# Fitting an antibody to a greasy, charged patch on Cas2

A surface that mixes exposed hydrocarbon with charged groups poses a double problem: a binder must cover the greasy parts without leaving buried charges unpaired. This largely helical site on the CRISPR-associated protein Cas2 from Acinetobacter is such a surface. All structures and outcomes here are model predictions, untested by experiment.

Target sequence: MAIYLISYDLHKRRDYPTIQNGIIALGAYTKPLESVWLVESDLAVFAVRDHLRKFVDNDDSFFVIKVDAKNWGSFNIPQSSVNWK

Starting antibody Fv: VH: QVQLQQSGTELMRPGASVKISCKAFGYTFTKYFINWMKQRPGQGLDWIGYIYPGVDRSTNNRKFKGKATLTVDRSSSTAYMELSSLTSEDSAVYYCAREKPPTDYFDYWGQGTLVTVSA VL: DIVLTQSPTYLAVSLGQRATISCRASESVSEDGYHALHWYQQKPGQPPKLLIYRGSNLASGIPARFSGSGSRTDFTLTINPVETDDVATYYCQQGFGLTPTFGSGTKLEIK

HC and LC mark the antibody's heavy and light chains, each numbered sequentially; residues without either label belong to the target. Initially, HC loops gathered around target Lys54 and Phe55, while the first LC loop lay along target Leu43 to Ala47. Each variant was made from, and compared with, the best design so far.

## 1. Three tyrosines and a proline

HC Tyr50→Phe, HC Tyr52→Lys, HC Pro102→Arg and LC Tyr34→His sharply decreased predicted affinity. HC Tyr52 had rested against target Phe55, and HC Pro102 against Leu26, Leu43 and His51. Charges may have suited these mostly nonpolar neighbours poorly, but the variant could not be placed reliably.

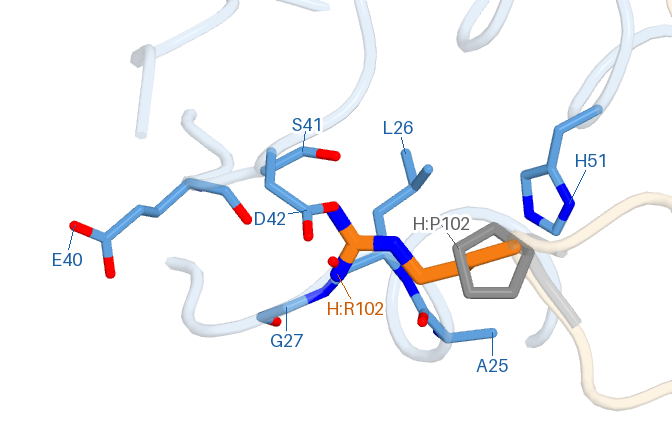
HC Pro102→Arg, overlaid on the earlier pose, with the old side chain gray, the new one orange and target residues, including Leu26, Asp42 and His51, blue. Only one of the repeated predictions is pictured each time, with dashes for its possible hydrogen bonds; the description keeps to bonds found in a majority of the models.

## 2. Both third loops

With HC Pro101→Leu and LC Leu98→His, predicted affinity decreased. The proline had grazed target Ala25 and His51, while the leucine had met Asp50 and Arg53. No dependable structure emerged to show which swap mattered.

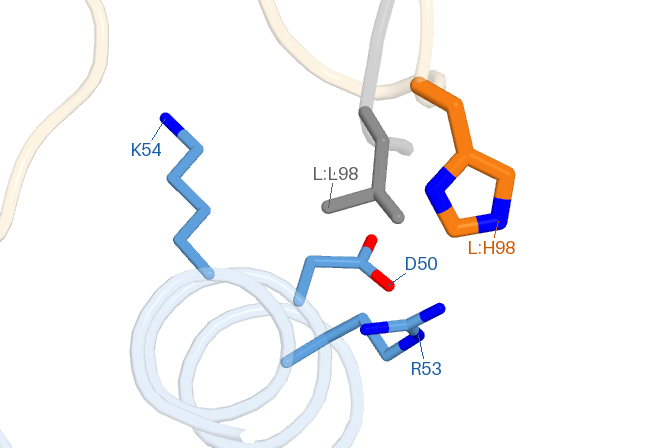
LC Leu98→His beside target Asp50, Arg53 and Lys54.

## 3. One extra carbon

LC Val29→Ile increased predicted affinity and was carried forward. Valine had made no steady contact, and isoleucine only brushed target Phe46. However, LC Tyr34 and LC Ala36 now packed against that ring, while LC Glu31 lost its packing with Ala44. The extra carbon probably acted indirectly, adjusting the loop around Phe46.

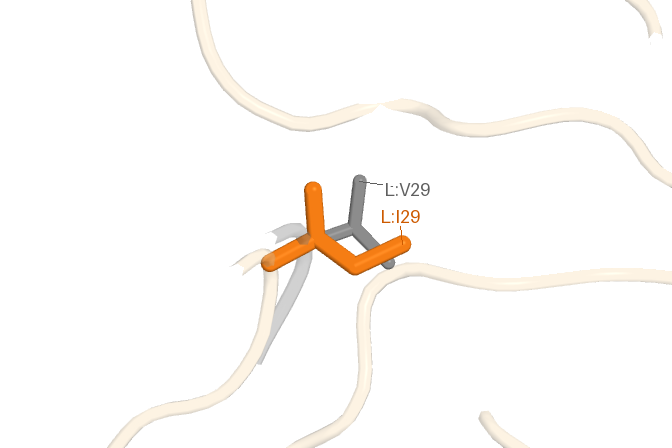
LC Val29→Ile, with no target residue near enough to draw.

## 4. Two rings and two polar residues

HC Phe33→Leu, HC Tyr52→Thr, HC Asp56→Glu and LC Ser30→Arg were expected to reduce affinity. The leucine kept target Lys54 but lost Phe55. The threonine hydrogen-bonded to the Lys54 backbone, and the glutamate paired with Arg13. Yet the antibody shifted, separating HC Arg57 from Asp15 and HC Val55 from Thr18. The new contacts apparently did not repay the losses.

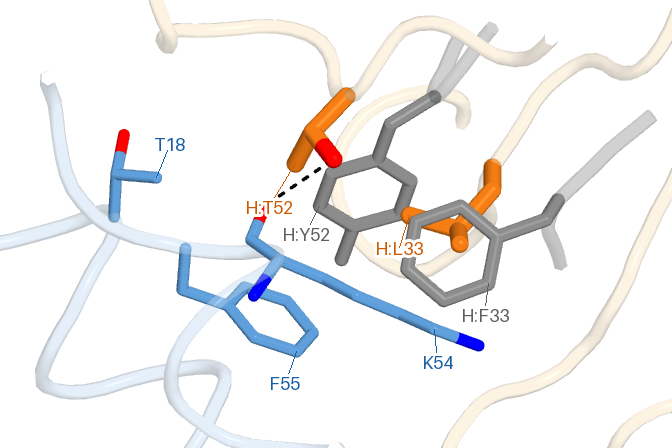
HC Tyr52→Thr and HC Phe33→Leu near target Thr18, Lys54 and Phe55.

## 5. Prolines out and in

Combining HC Pro101→Ile, HC Pro102→Met, LC Glu31→Ala and LC Leu98→Pro greatly decreased predicted affinity. The HC prolines had covered target Phe55, Leu26, Leu43 and His51. Proline restricts the backbone, so removing two and adding another may have reshaped both third loops, although the resulting geometry was uncertain.

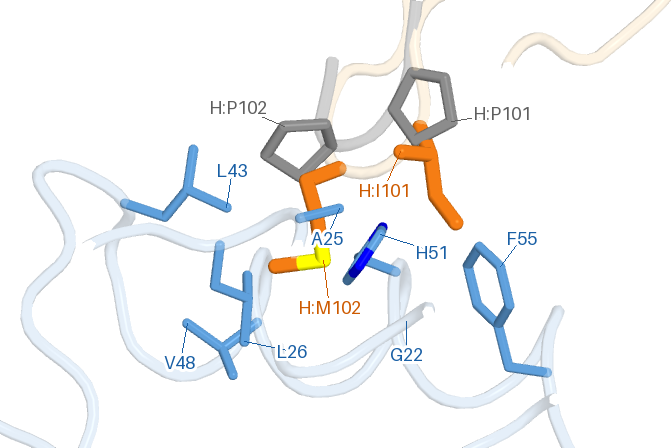
HC Pro102→Met and HC Pro101→Ile, overlaid on the earlier pose near target Leu26, Leu43, His51 and Phe55.

## 6. Tryptophan at HC 101

HC Pro101→Trp alone was expected to reduce affinity severely. Proline had lain against target Phe55, and the variant had no convincing bound arrangement. Tryptophan offers more hydrophobic surface, but this position may need proline's compactness or stiffness.

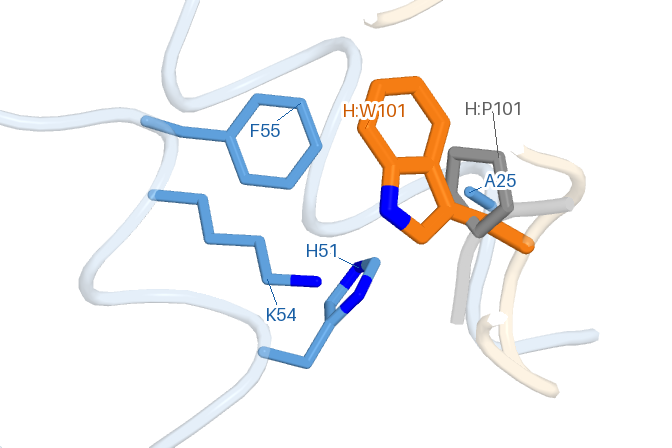
HC Pro101→Trp among target Ala25, His51, Lys54 and Phe55.

## 7. Two serines, a valine and a proline

After HC Pro102→Ser, LC Ile29→Val, LC Ala36→Ser and LC Thr99→Pro, predicted affinity decreased steeply. The new contacts could not be established. Besides undoing the helpful isoleucine, the swaps put hydroxyls at positions that had faced target Leu26, Leu43 and Phe46, whose side chains offer no hydrogen-bond partners. Either change could have contributed.

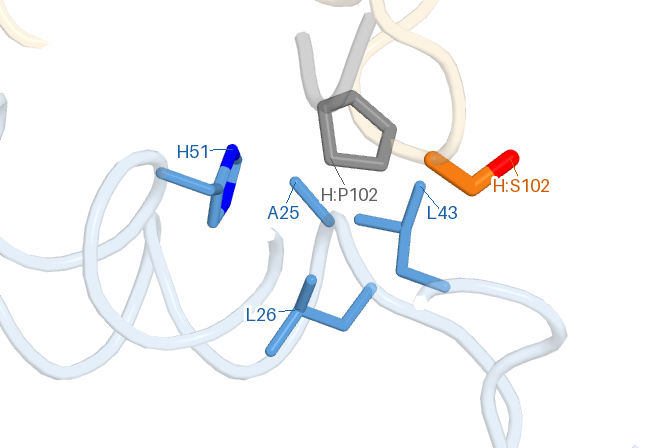
HC Pro102→Ser facing target Ala25, Leu26, Leu43 and His51.

## 8. Four aromatic side chains

HC Glu99→Trp, HC Pro102→Tyr, LC Ala36→Tyr and LC Gly97→Tyr brought a large decrease in predicted affinity. They removed the acid paired with target Lys54 and enlarged three small residues already touching the target. Crowding is plausible, though no trustworthy structure was available to confirm it.

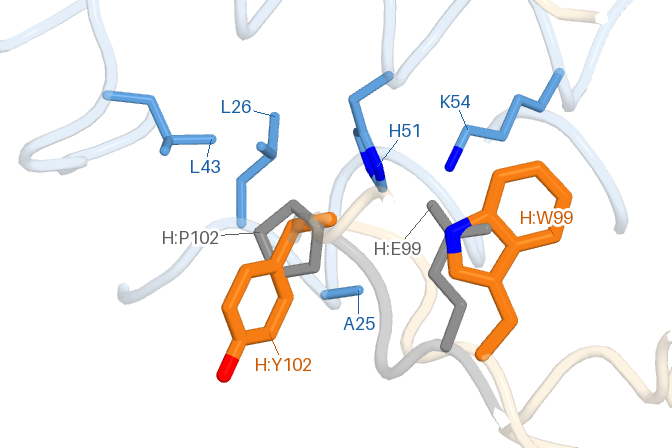
HC Pro102→Tyr and HC Glu99→Trp near target Leu26, Leu43, His51 and Lys54.

## 9. Glycine at LC 98

LC Leu98→Gly left predicted affinity about unchanged. Leucine had leaned on target Arg53, whereas glycine merely skimmed Asp50, suggesting that this packing contributed little overall. The best design so far kept its leucine.

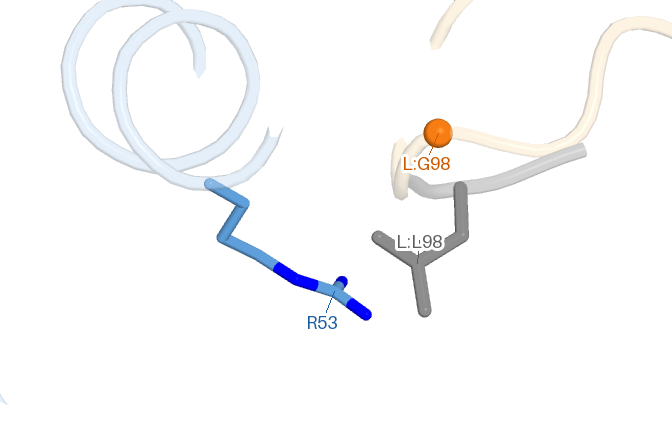
LC Leu98→Gly next to target Arg53.

## 10. Swaps across four loops

Together, HC Tyr50→Phe, LC Glu31→Ser, LC Arg54→Tyr and LC Leu98→Asn were expected to reduce affinity greatly. The original residues had contacted target Lys54, Phe46, Asp42 and Arg53, respectively. Tyrosine could not preserve the salt bridge to Asp42, but with the antibody's placement unresolved, the cause remained open.

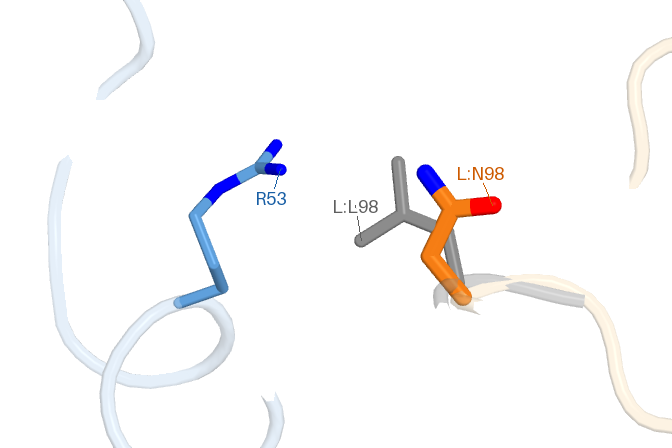
LC Leu98→Asn, overlaid on the earlier pose beside target Arg53.

## 11. Three charged residues and a tyrosine

HC Tyr52→Ile, HC Arg57→Tyr, HC Glu99→Asp and LC Glu31→Gln strongly decreased predicted affinity. HC Arg57 had bridged target Asp15 and Asp57, a role that neutral tyrosine cannot fill, and the shorter acid at HC 99 might have struggled to reach Lys54. Both ideas rest on the old contacts, as the new ones were unclear.

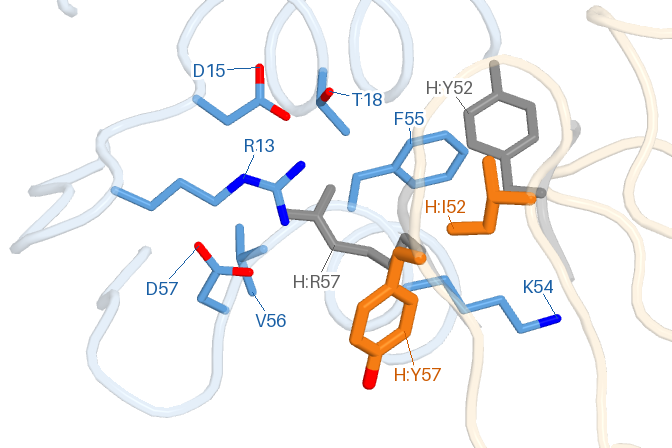
HC Arg57→Tyr and HC Tyr52→Ile, overlaid on the earlier pose near target Asp15, Phe55 and Asp57.

## 12. Serine at HC 50

With HC Tyr50→Ser alone, predicted affinity decreased sharply. Tyrosine had packed against target Lys54, while serine made no lasting contact. Elsewhere, HC Val55 gained contacts, HC Pro101 moved from Phe55 to Ala25, and LC Ala36 lost Phe46. A small, neutral side chain probably gave the lysine nothing in exchange for the ring.

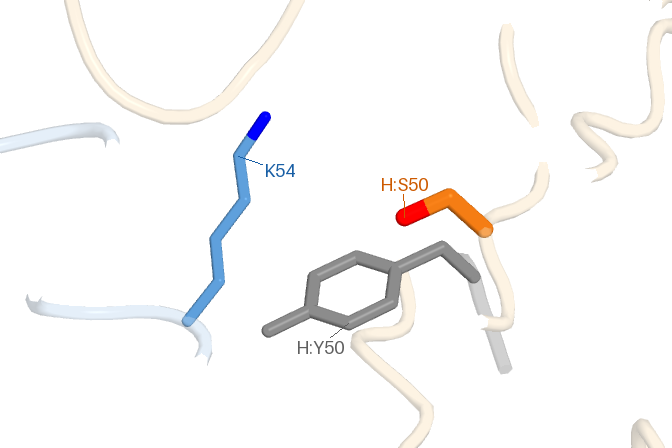
HC Tyr50→Ser beside target Lys54.

## 13. Two neighbours of target Phe46

LC Ala36→Val with LC Phe96→Arg was expected to enhance affinity, and both swaps were kept. Both positions still touched target Phe46, while HC Arg57 gained contact with Phe55 and HC Pro101 lost it. Valine may have filled the space better, and arginine can lie against an aromatic ring, although here it also approached the like-charged Arg49. Neither swap was tried alone.

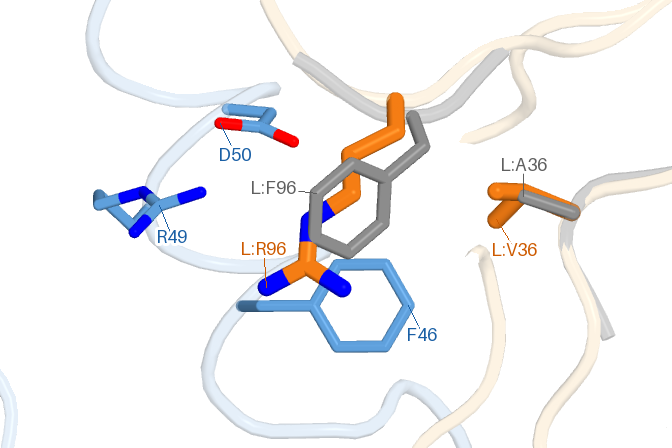
LC Phe96→Arg and LC Ala36→Val around target Phe46, Arg49 and Asp50.

## 14. Leucine, histidine and two serines

HC Phe33→Leu, HC Val55→Ser, LC Arg54→His and LC Gly95→Ser made little difference to predicted affinity and were not retained. The salt bridge to target Asp42 disappeared, as did HC 33's contact with Phe55 and LC Glu31's hydrogen bond to the Phe46 backbone. Possibly in compensation, the HC Ser55 backbone bonded to Arg13 and HC Pro101 regained Phe55.

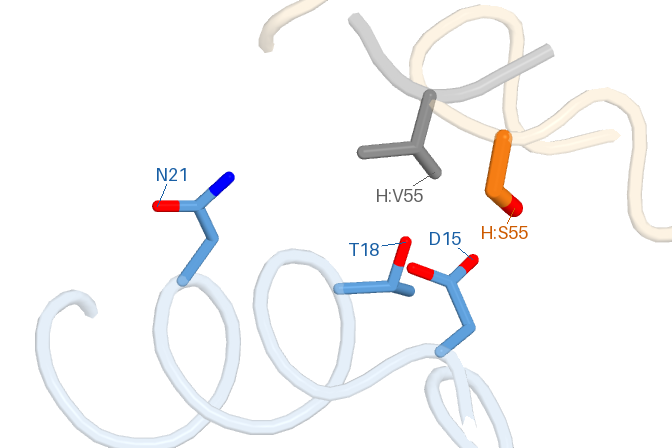
HC Val55→Ser near target Asp15, Thr18 and Asn21.

## 15. Relocating an acid

HC Tyr50→Asp, HC Ser58→Thr, HC Glu99→Gln and LC Asn57→Lys increased predicted affinity, and all four joined the best design so far. HC Asp50 took over the salt bridge to target Lys54, which HC Gln99 now hardly reached. The other two swaps made no steady contact, while HC Val55 gained Asn21 and Phe55. Unlike serine, aspartate may have repaid the loss of the ring with a complementary charge, though its share of the gain was not isolated.

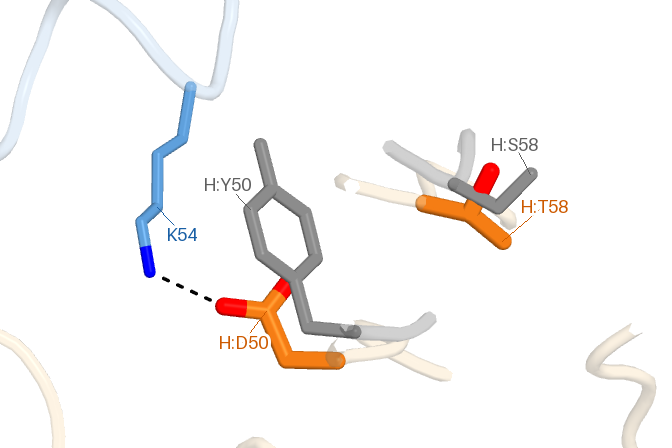
HC Tyr50→Asp and HC Ser58→Thr with target Lys54.

## 16. Isoleucine at HC 101

HC Pro101→Ile was expected to reduce affinity greatly. Proline had touched target Ala25; isoleucine instead met Leu43 and His51. Its neighbour HC Pro102 lost Leu26 and Leu43 and gained Lys54, and the hydrogen bond from the LC Gly97 backbone to Asp50 vanished. This suggests that HC Pro101 mattered largely by holding the loop in shape.

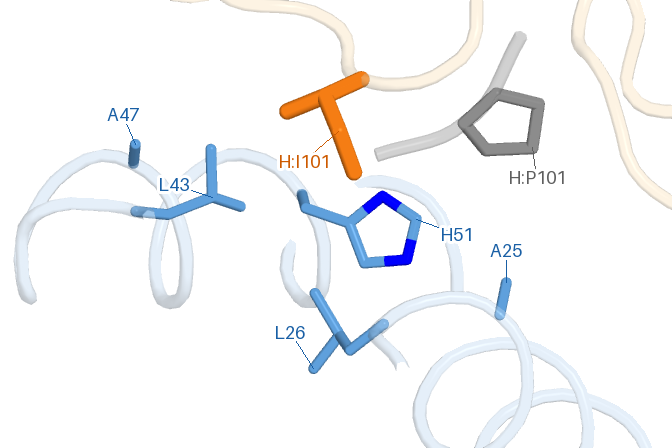
HC Pro101→Ile among target Ala25, Leu26, Leu43 and His51.

## 17. Glutamine, tyrosine and two valines

Following HC Thr59→Gln, LC Tyr34→Val, LC Arg54→Tyr and LC Arg96→Val, predicted affinity decreased steeply. LC Tyr34 had spanned target Leu43, Ala44, Phe46 and Ala47, whereas valine scarcely reached the surface. LC positions 36 and 96 also lost Phe46, and the Asp42 salt bridge broke. New contacts from HC Gln59 and LC Glu31 apparently could not offset these losses.

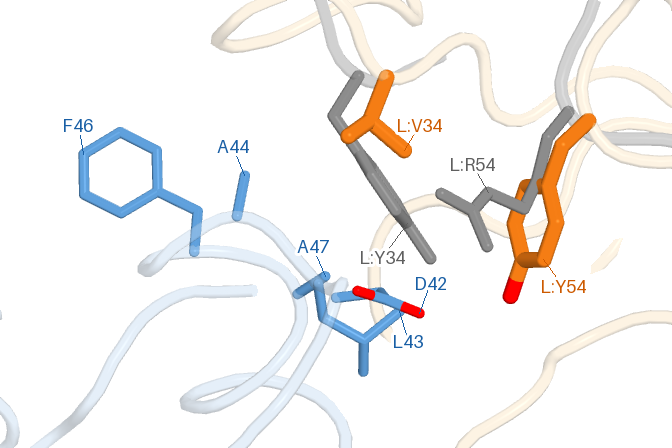
LC Tyr34→Val and LC Arg54→Tyr along target Asp42, Leu43, Ala44, Phe46 and Ala47.

## 18. Two arginines, a serine and a leucine

HC Arg57→Asn, LC Ser30→Ala, LC Arg96→Glu and LC Leu98→Phe greatly decreased predicted affinity. Asparagine lacks the charge and reach with which HC Arg57 had engaged target Asp15 and Asp57. That loss may have outweighed any attraction between LC Glu96 and Arg49, but the complex was too uncertain to tell.

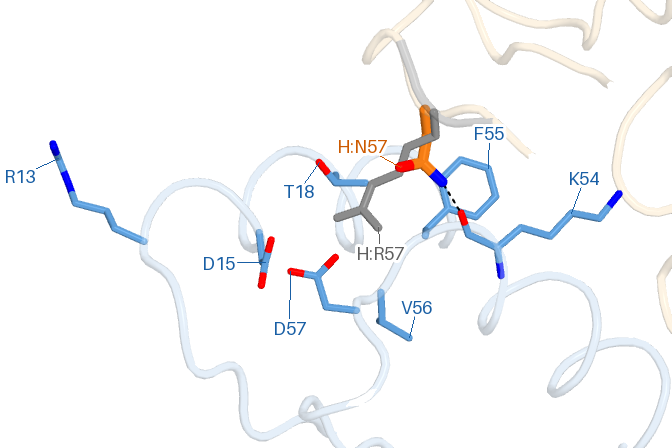
HC Arg57→Asn near target Arg13, Asp15, Val56 and Asp57.

## What the predictions favor at this site

The best design overall was variant 15, which also carried the swaps from variants 3 and 13. Its predicted affinity was far above that of the start, and its interface was modelled with confidence.

Final sequence: VH: QVQLQQSGTELMRPGASVKISCKAFGYTFTKYFINWMKQRPGQGLDWIGDIYPGVDRTTNNRKFKGKATLTVDRSSSTAYMELSSLTSEDSAVYYCARQKPPTDYFDYWGQGTLVTVSA VL: DIVLTQSPTYLAVSLGQRATISCRASESISEDGYHVLHWYQQKPGQPPKLLIYRGSKLASGIPARFSGSGSRTDFTLTINPVETDDVATYYCQQGRGLTPTFGSGTKLEIK

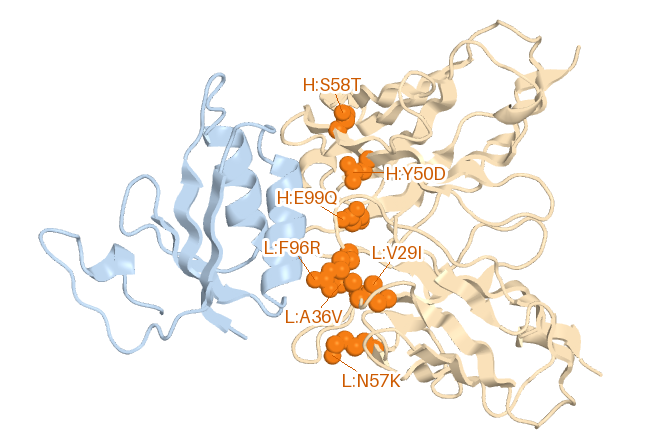
The final complex, with the target pale blue, the antibody pale orange and side chains that differ from the start as orange spheres.

On the light chain, the predictions favor enclosing target Phe46 with a broad ring at LC 34, a small hydrophobic residue at LC 36 and a long side chain at LC 96, supported by LC Ile29. The LC Leu98 side chain appears dispensable, and the bridge from LC Arg54 to Asp42 may be replaceable.

On the heavy chain, they favor arginine at HC 57 for target Asp15 and Asp57, and an acid for Lys54, supplied in the best design by HC Asp50. Rings at HC 33 and 52 cover Phe55, though neither was changed alone. Prolines at HC 101 and 102 appear to fit their loop to Ala25, Leu26, Leu43 and His51.

The predictions argue against replacing those prolines, uncovering Phe46, removing the charge at HC 57 or leaving a small, neutral residue at HC 50. They favor modest adjustments that keep the loops' shape, cover the exposed rings and give the central charges a partner.